The site on this SMI1 / KNR4 family protein poses a mixed chemical problem. Much of it is loop, with acidic side chains sitting beside leucine and methionine, so a binder has to cover greasy surface without stripping water from polar groups and leaving them unpaired. The binder here is a nanobody. All structures and effects on binding below are computed, so treat them as plausible estimates rather than measurements.

Target sequence: MEKSTIEKINDFFANNMIAKGTPSNLDEIAHAEKELGIKFDKDYVYFLLNFGGSLIKNKEIYGLHNSELMGEDSIISLTKRFREEGNEHLDWLIIGTDYAGNPIGISKEGKVLLQDYDNGELNVLAESFEDYILK

Starting nanobody: QGQLVESGGGLVQPGGSLRLSCADAGSTFSKNIMGWYRQAPGKERELVARIGRSGGAAYADFVKGRFTISRDNAKSTLYLQMNSLKPEDTAMYYCAKRVRIGIGRWRDYWGQGTRVTVSA

Computed backbone of the complex, before any changes:
Amino acid sequence: MEKSTIEKINDFFANNMIAKGTPSNLDEIAHAEKELGIKFDKDYVYFLLNFGGSLIKNKEIYGLHNSELMGEDSIISLTKRFREEGNEHLDWLIIGTDYAGNPIGISKEGKVLLQDYDNGELNVLAESFEDYILK
Amino acid sequence: QGQLVESGGGLVQPGGSLRLSCADAGSTFSKNIMGWYRQAPGKERELVARIGRSGGAAYADFVKGRFTISRDNAKSTLYLQMNSLKPEDTAMYYCAKRVRIGIGRWRDYWGQGTRVTVSA
Repeated sequence: MEKSTIEKINDFFANNMIAKGTPSNLDEIAHAEKELGIKFDKDYVYFLLNFGGSLIKNKEIYGLHNSELMGEDSIISLTKRFREEGNEHLDWLIIGTDYAGNPIGISKEGKVLLQDYDNGELNVLAESFEDYILK
Repeated sequence: QGQLVESGGGLVQPGGSLRLSCADAGSTFSKNIMGWYRQAPGKERELVARIGRSGGAAYADFVKGRFTISRDNAKSTLYLQMNSLKPEDTAMYYCAKRVRIGIGRWRDYWGQGTRVTVSA
């Protein structure tokens, strides 16, 4: 993750400390990867190690330990829920939802995607997790 | 879920203050993350401030210390104290309650809004 992006995140948290989650450790992340059968994006791993599940501006980026300003469910629970609801082969890591409850996730290719169940469209929200944070 | 009812909007001069209130008739107020949003004509609805169940708060960048979100769980009421108002703060202001309806599932419940107009 670029240093300038990290600085922007830290600047936001300087005035909004409660929006920052609790950092994860490598053992927790490895457990989550094994549990889900998904290798996590390296910029997202950096985010978990340093910030945890956090509210960045108006984006809720779920982790293993989330800010009190966010939902309490982990990325493990989120990804499993969407698998159980009709996509057993889902290989995205689900990192949040939109206002309508549609899943937002990181694909194997590192893109941030939104599956809109109301209209069936798949939307590319960002070409990378880092770009998603910056939007 | 109970109805959210905003009040306290009005016409105010630049530099003035308003205090918005949001009464929640429902029984779950203290369990919910709450927020204030605003929508100017022709613009998307945007987050102004969010407050957690324990009272910790976060603000949009444009607030710049001018607004304070607070909650009174005993009165089931959310507040937004708005100081140093600017013409660009003119918008419909909405109270929102986030209710957990399942694992990773949330439903936002909205009030009907209160209008804030900042003009000479």

Numbering is sequential along each chain, not an antibody scheme. Each variant is built on, and compared with, the best design so far, which I call the template.

## A57E and Y59N

In the binder's CDR2, A57 grazes target I18, and the Y59 backbone hydrogen-bonds to target N16. Under these mutations, predicted affinity goes down. No reliable binding pose emerges, so the contacts cannot tell us which mutation is responsible.

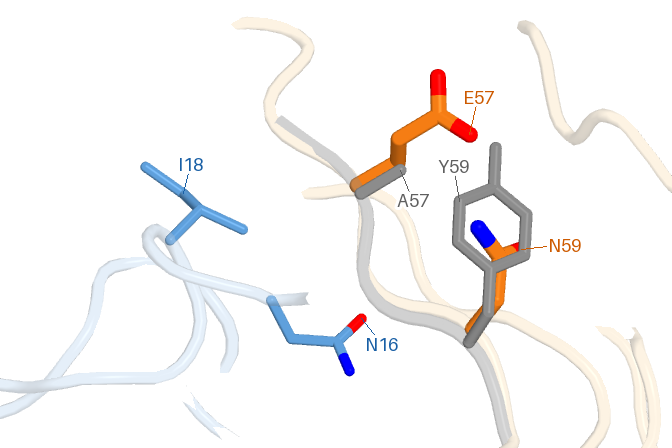
A57E and Y59N near target N16 and I18, with old side chains gray, new ones orange and target residues blue. Only one of the repeated predictions is pictured each time, with dashes for its possible hydrogen bonds; some don't hold up in repeat predictions, and the text doesn't count them.

## G52D and A58P

Also in CDR2, G52 lightly touches target E68 and L69, while A58 rests against target N16. Predicted affinity falls far below the template's, and the pose is uncertain. Aspartate could repel E68, and proline could distort the backbone, but the pair does not separate those effects.

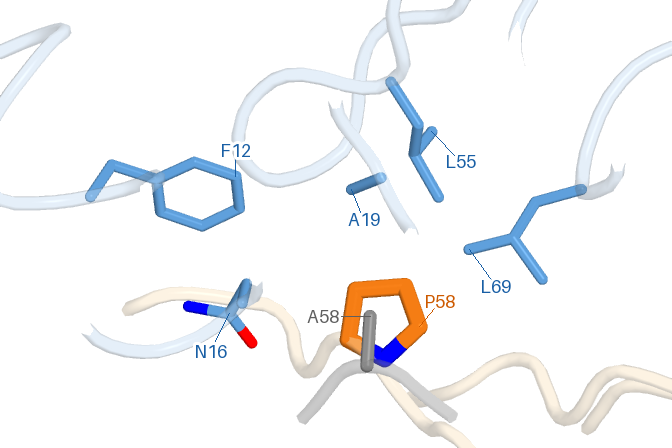
A58P with target F12, N16, A19, L55 and L69.

## R53Y

R53 in CDR2 only skims target E68, M70 and E72. This variant's modelled binding parallels the template's. Tyrosine still brushes E68, binder G56 loses its backbone hydrogen bond to that residue, and binder R100 gains contact with E72. Despite the nearby acids, the charge at 53 seems to contribute little.

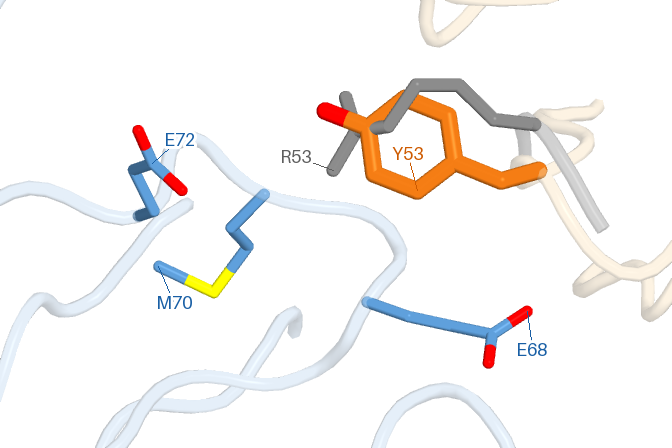
R53Y with target E68, M70 and E72.

## S54G

The CDR2 residue S54 hydrogen-bonds to target E68. With glycine there, predicted association is on par with the template. The backbone now supplies the bond to E68, which probably makes up for the missing hydroxyl.

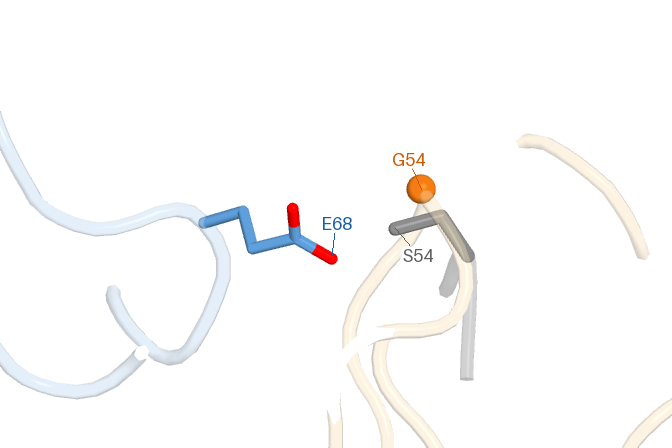
S54G beside target E68.

## A58F

Binder A58 presents just a methyl group to target N16. Under A58F, computed affinity holds steady. The ring reaches target F12, N16, A19, L55, K57 and L69, but binder Y59 loses its backbone bond to N16. The extra packing and the lost bond may roughly cancel, and the starting design remains the template.

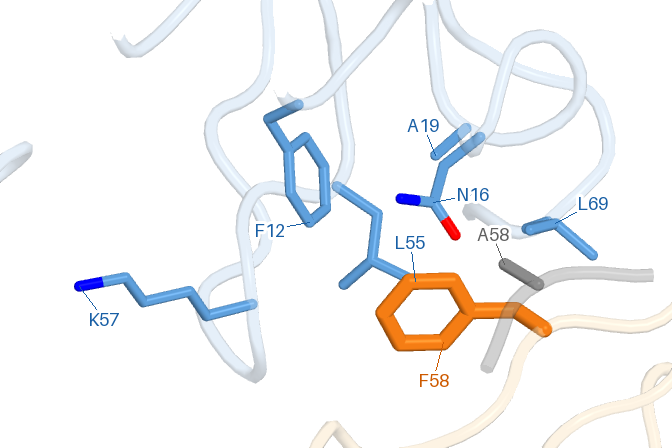
A58F among target F12, N16, A19, L55, K57 and L69.

## I103P

In CDR3, I103 lies against target D73, S77 and R81, with a backbone hydrogen bond to R81. Predicted affinity after I103P stands above the template's, so the mutation is carried forward.

Proline itself makes no lasting target contact. Binder L47 gains packing against target L55, and binder W106 against target E72, while several polar links disappear, including the salt bridge from binder R100 to target D73. Proline restricts the backbone and may favor a useful loop shape, though the contacts alone do not explain the gain.

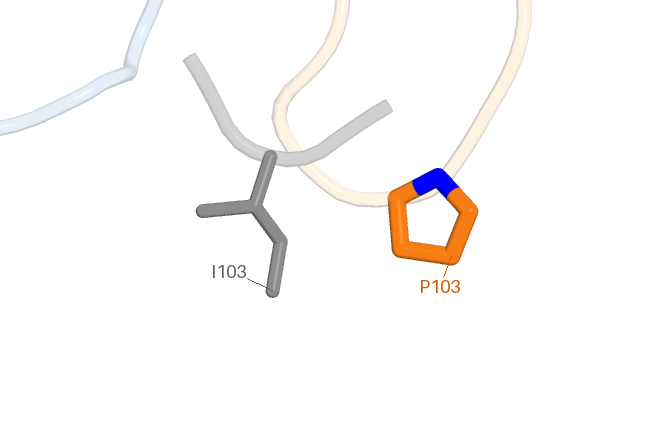
I103P, with the old binder laid onto the new pose.

## A57T and Y59W

Binder A57 sits at the edge of target N16 and I18, and binder Y59 bonds to N16 through its backbone. The variant is predicted to underperform the template. Both new residues keep those contacts, but packing is lost between binder L47 and target N58, and between binder R105 and target R81. The added bulk may shift how the nanobody sits.

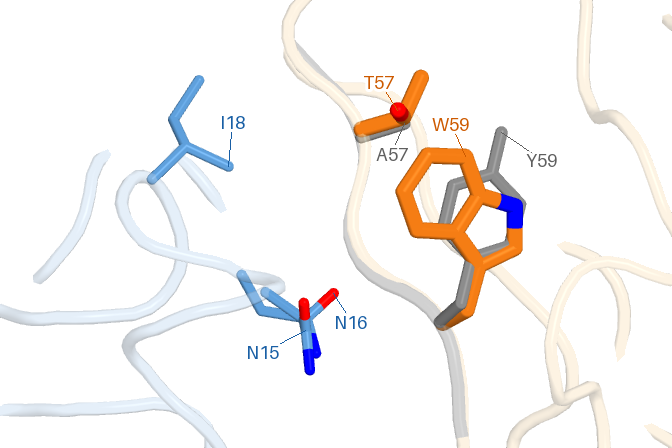
A57T and Y59W with target N15, N16 and I18.

## S54K and R105L

Binder S54 bonds to target E68. In CDR3, R105 lies against the like-charged target R81 and forms a salt bridge with target E85. Modelled association is strongly disfavored relative to the template. There is no dependable pose to inspect, so lost polar bonds or crowding by lysine are only possibilities.

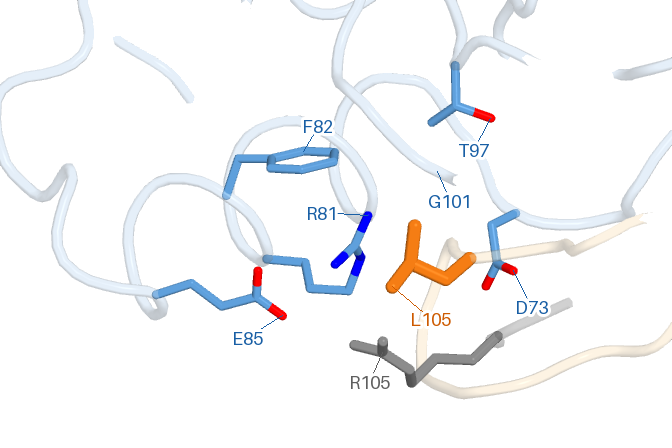
R105L with target D73, R81, F82, E85, T97 and G101.

## R105Q

Here binder R105, with its contacts to target R81 and E85, changes alone. Expected affinity is about unchanged, and the template keeps arginine. Glutamine retains the packing against R81, while binder Y37 and W110 gain contact with target Y99. Removing the charge eliminates both an attraction and a repulsion, which may offset each other.

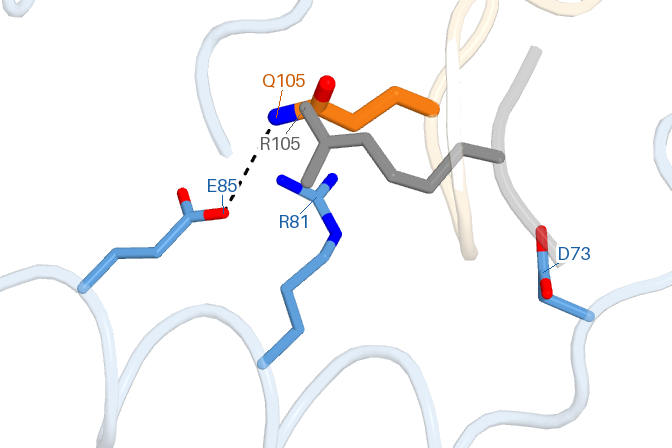
R105Q with target D73, R81 and E85.

## S54G and R100D

Binder S54 bonds to target E68, whereas R100 in CDR3 has no stable partner in this template. Predicted affinity stays level with the template's. Neither new residue holds a target contact, and binder W106 loses its packing against target G71 and E72. Even with a charge reversal, the result suggests that neither original side chain is essential here.

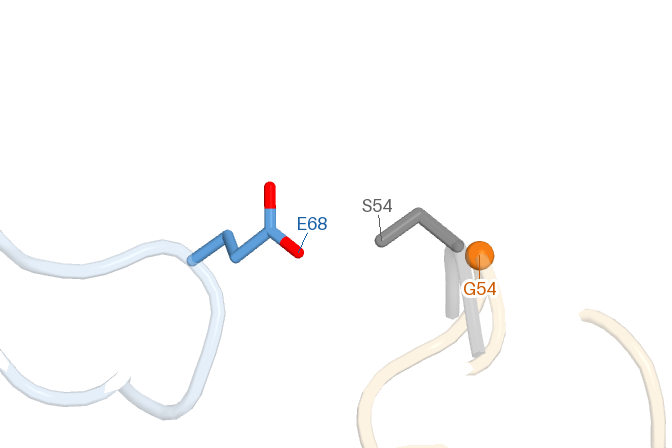
S54G and target E68 in the double mutant.

## R98V

R98 in CDR3 forms a salt bridge with target E60. The valine variant's computed binding falls short of the template's. Valine finds no steady partner, and a new contact between binder W110 and target Y99 apparently cannot compensate. A short, neutral side chain likely lacks the reach and charge this position needs.

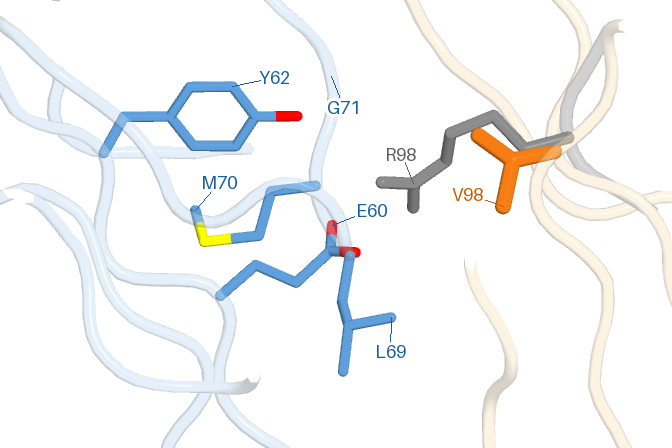
R98V with target E60, Y62, L69, M70 and G71.

## G52Y and S54N

Binder G52 grazes target E68 and L69, close to where binder S54 bonds to E68. For this pair, predicted association is far less favorable than for the template. The binder cannot be placed with confidence. Tyrosine may be too large for the space at 52, although S54N could contribute.

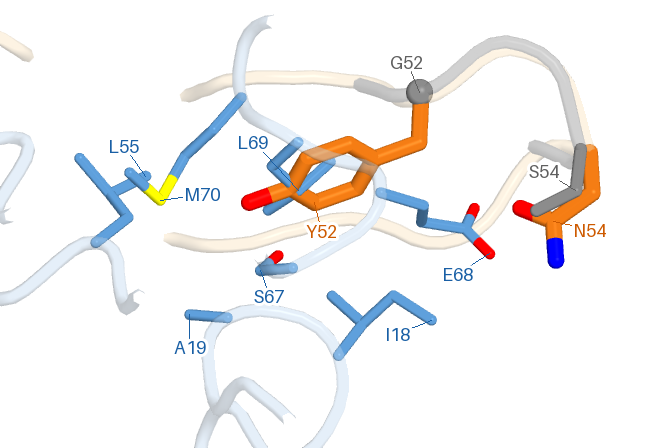
G52Y and S54N laid onto the earlier design's pose, with target I18, A19, L55, S67, E68, L69 and M70.

## K31E and I101L

Neither K31 in CDR1 nor I101 in CDR3 consistently touches the target. Under these mutations, predicted affinity goes up, and both join the template.

The new residues make no steady contact either. Elsewhere, binder R98 gains a hydrogen bond to target Y62, and binder Y37 and R100 settle against target Y99 and E72, respectively. Binder W106 loses packing against target G71 and E72. An indirect effect on loop position is plausible, but neither mutation can be credited alone.

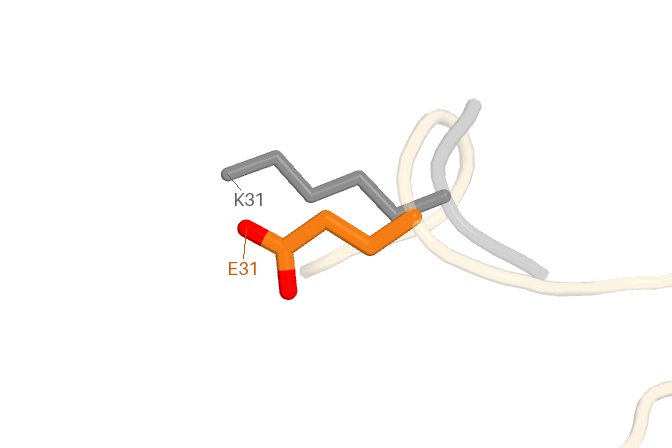
K31E on the binder.

## S54G and A58L

Binder S54 bonds to target E68, and binder A58 touches target N16. Computed affinity stands below the template's. Glycine only skims E68, while leucine reaches target N16, A19, L55 and L69. Binder Y59 loses its bond to N16, and binder L47 its packing against L55. As with phenylalanine, more contact at 58 comes with losses nearby, and in this combination they may outweigh it.

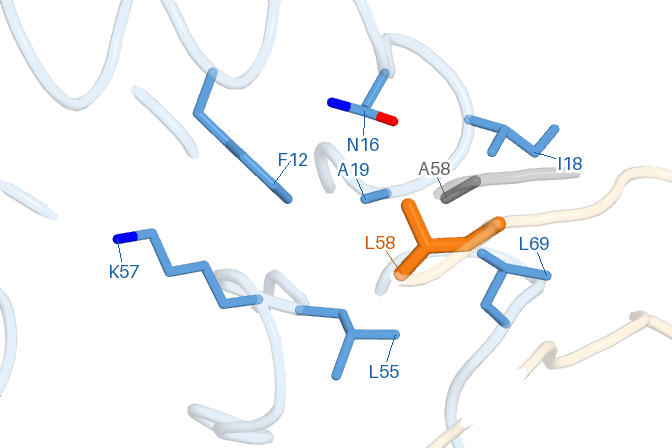
A58L with target F12, N16, I18, A19, L55, K57 and L69.

## R50G

R50 in CDR2 lies against target L55 and L69, forms a salt bridge with target E60, and hydrogen-bonds to the L69 backbone. The variant's predicted binding underperforms the template's by a wide margin.

Glycine retains only a faint contact with L69. Despite some new contacts elsewhere, binder I33 also loses its packing against target M70, and binder S54 its bond to target E68. Arginine probably suits this mixed patch because its long stem covers the leucines while its charged tip satisfies the polar groups.

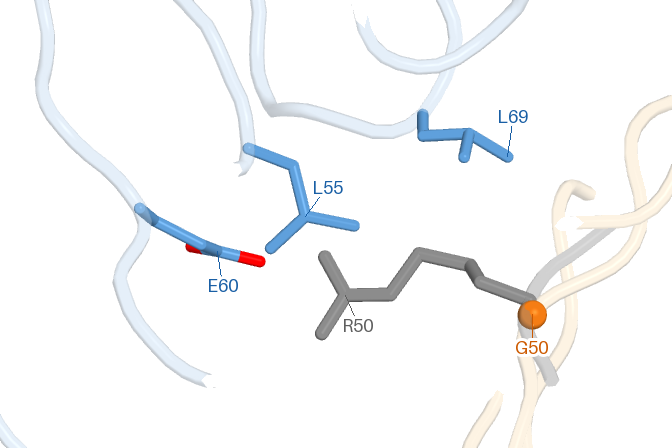
R50G with target L55, E60 and L69.

## G104Q

G104 in CDR3 hydrogen-bonds through its backbone to target D73 and R81. With glutamine there, modelled association is favored over the template, and the mutation is kept.

The R81 bond remains. The new side chain bonds to the backbone of target E72 and S74 and to the hydroxyls of target S74 and S77, and it also rests against S77. Binder W106 regains target G71 and E72, although binder R100 gives up some contacts. An amide can both donate and accept hydrogen bonds, which likely suits this polar junction of loop and helix.

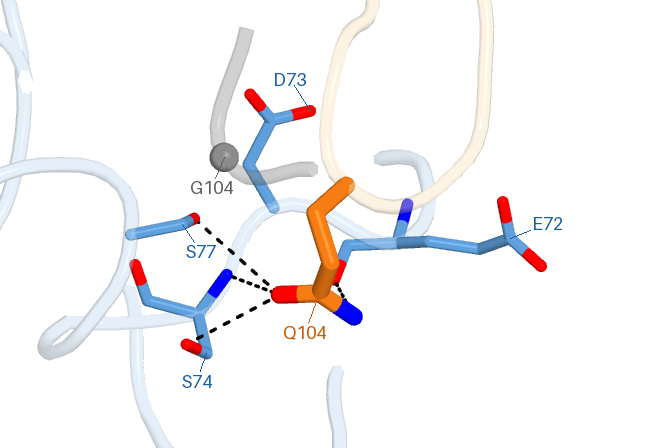
G104Q with target E72, D73, S74 and S77, the old binder laid onto the new pose.

## G52N

Binder G52, lightly touching target E68 and L69, now changes alone. Predicted affinity drops sharply. Asparagine gains a hydrogen bond to E68, but binder S54 loses its own, and binder R98 loses its bonds to target Y62 and the M70 backbone. Together with the aspartate and tyrosine variants, this suggests that position 52 needs glycine's small size or backbone freedom.

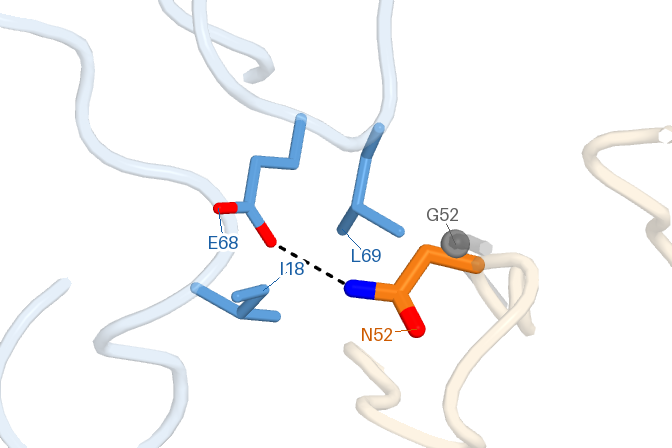
G52N with target I18, E68 and L69.

## What the predictions favor

The best design carries K31E, I101L, I103P and G104Q, and its predicted binding is far better than that of the starting nanobody.

Its sequence: QGQLVESGGGLVQPGGSLRLSCADAGSTFSENIMGWYRQAPGKERELVARIGRSGGAAYADFVKGRFTISRDNAKSTLYLQMNSLKPEDTAMYYCAKRVRLGPQRWRDYWGQGTRVTVSA

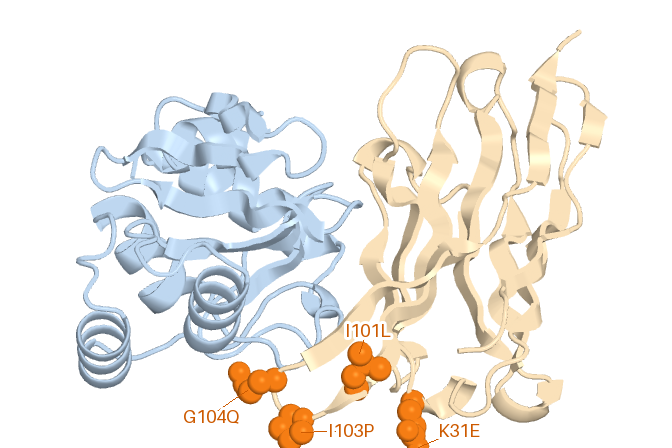
The final complex, with the target pale blue, the binder pale orange and side chains that differ from the start as orange spheres.

The confidently modelled interface favors arginines at binder positions 50 and 98, both paired with target E60. Binder R50 also shares the hydrophobic patch of target L55, L69 and M70 with binder I33 and L47. In CDR3, the predictions favor proline at 103 and a hydrogen-bonding glutamine at 104, facing target S74 and S77. Binder E31 and L101 are supported only as a pair.

Binder positions 53, 54, 100 and 105 tolerate some substitutions, so positive charge seems most useful where it has a well-placed partner. The predictions argue against replacing G52, stripping the side chain from R50 or R98, or combining S54K with R105L. They also give no reason to add bulk at 57 to 59, where a small residue at 58 appears to preserve the backbone bond from binder Y59 to target N16.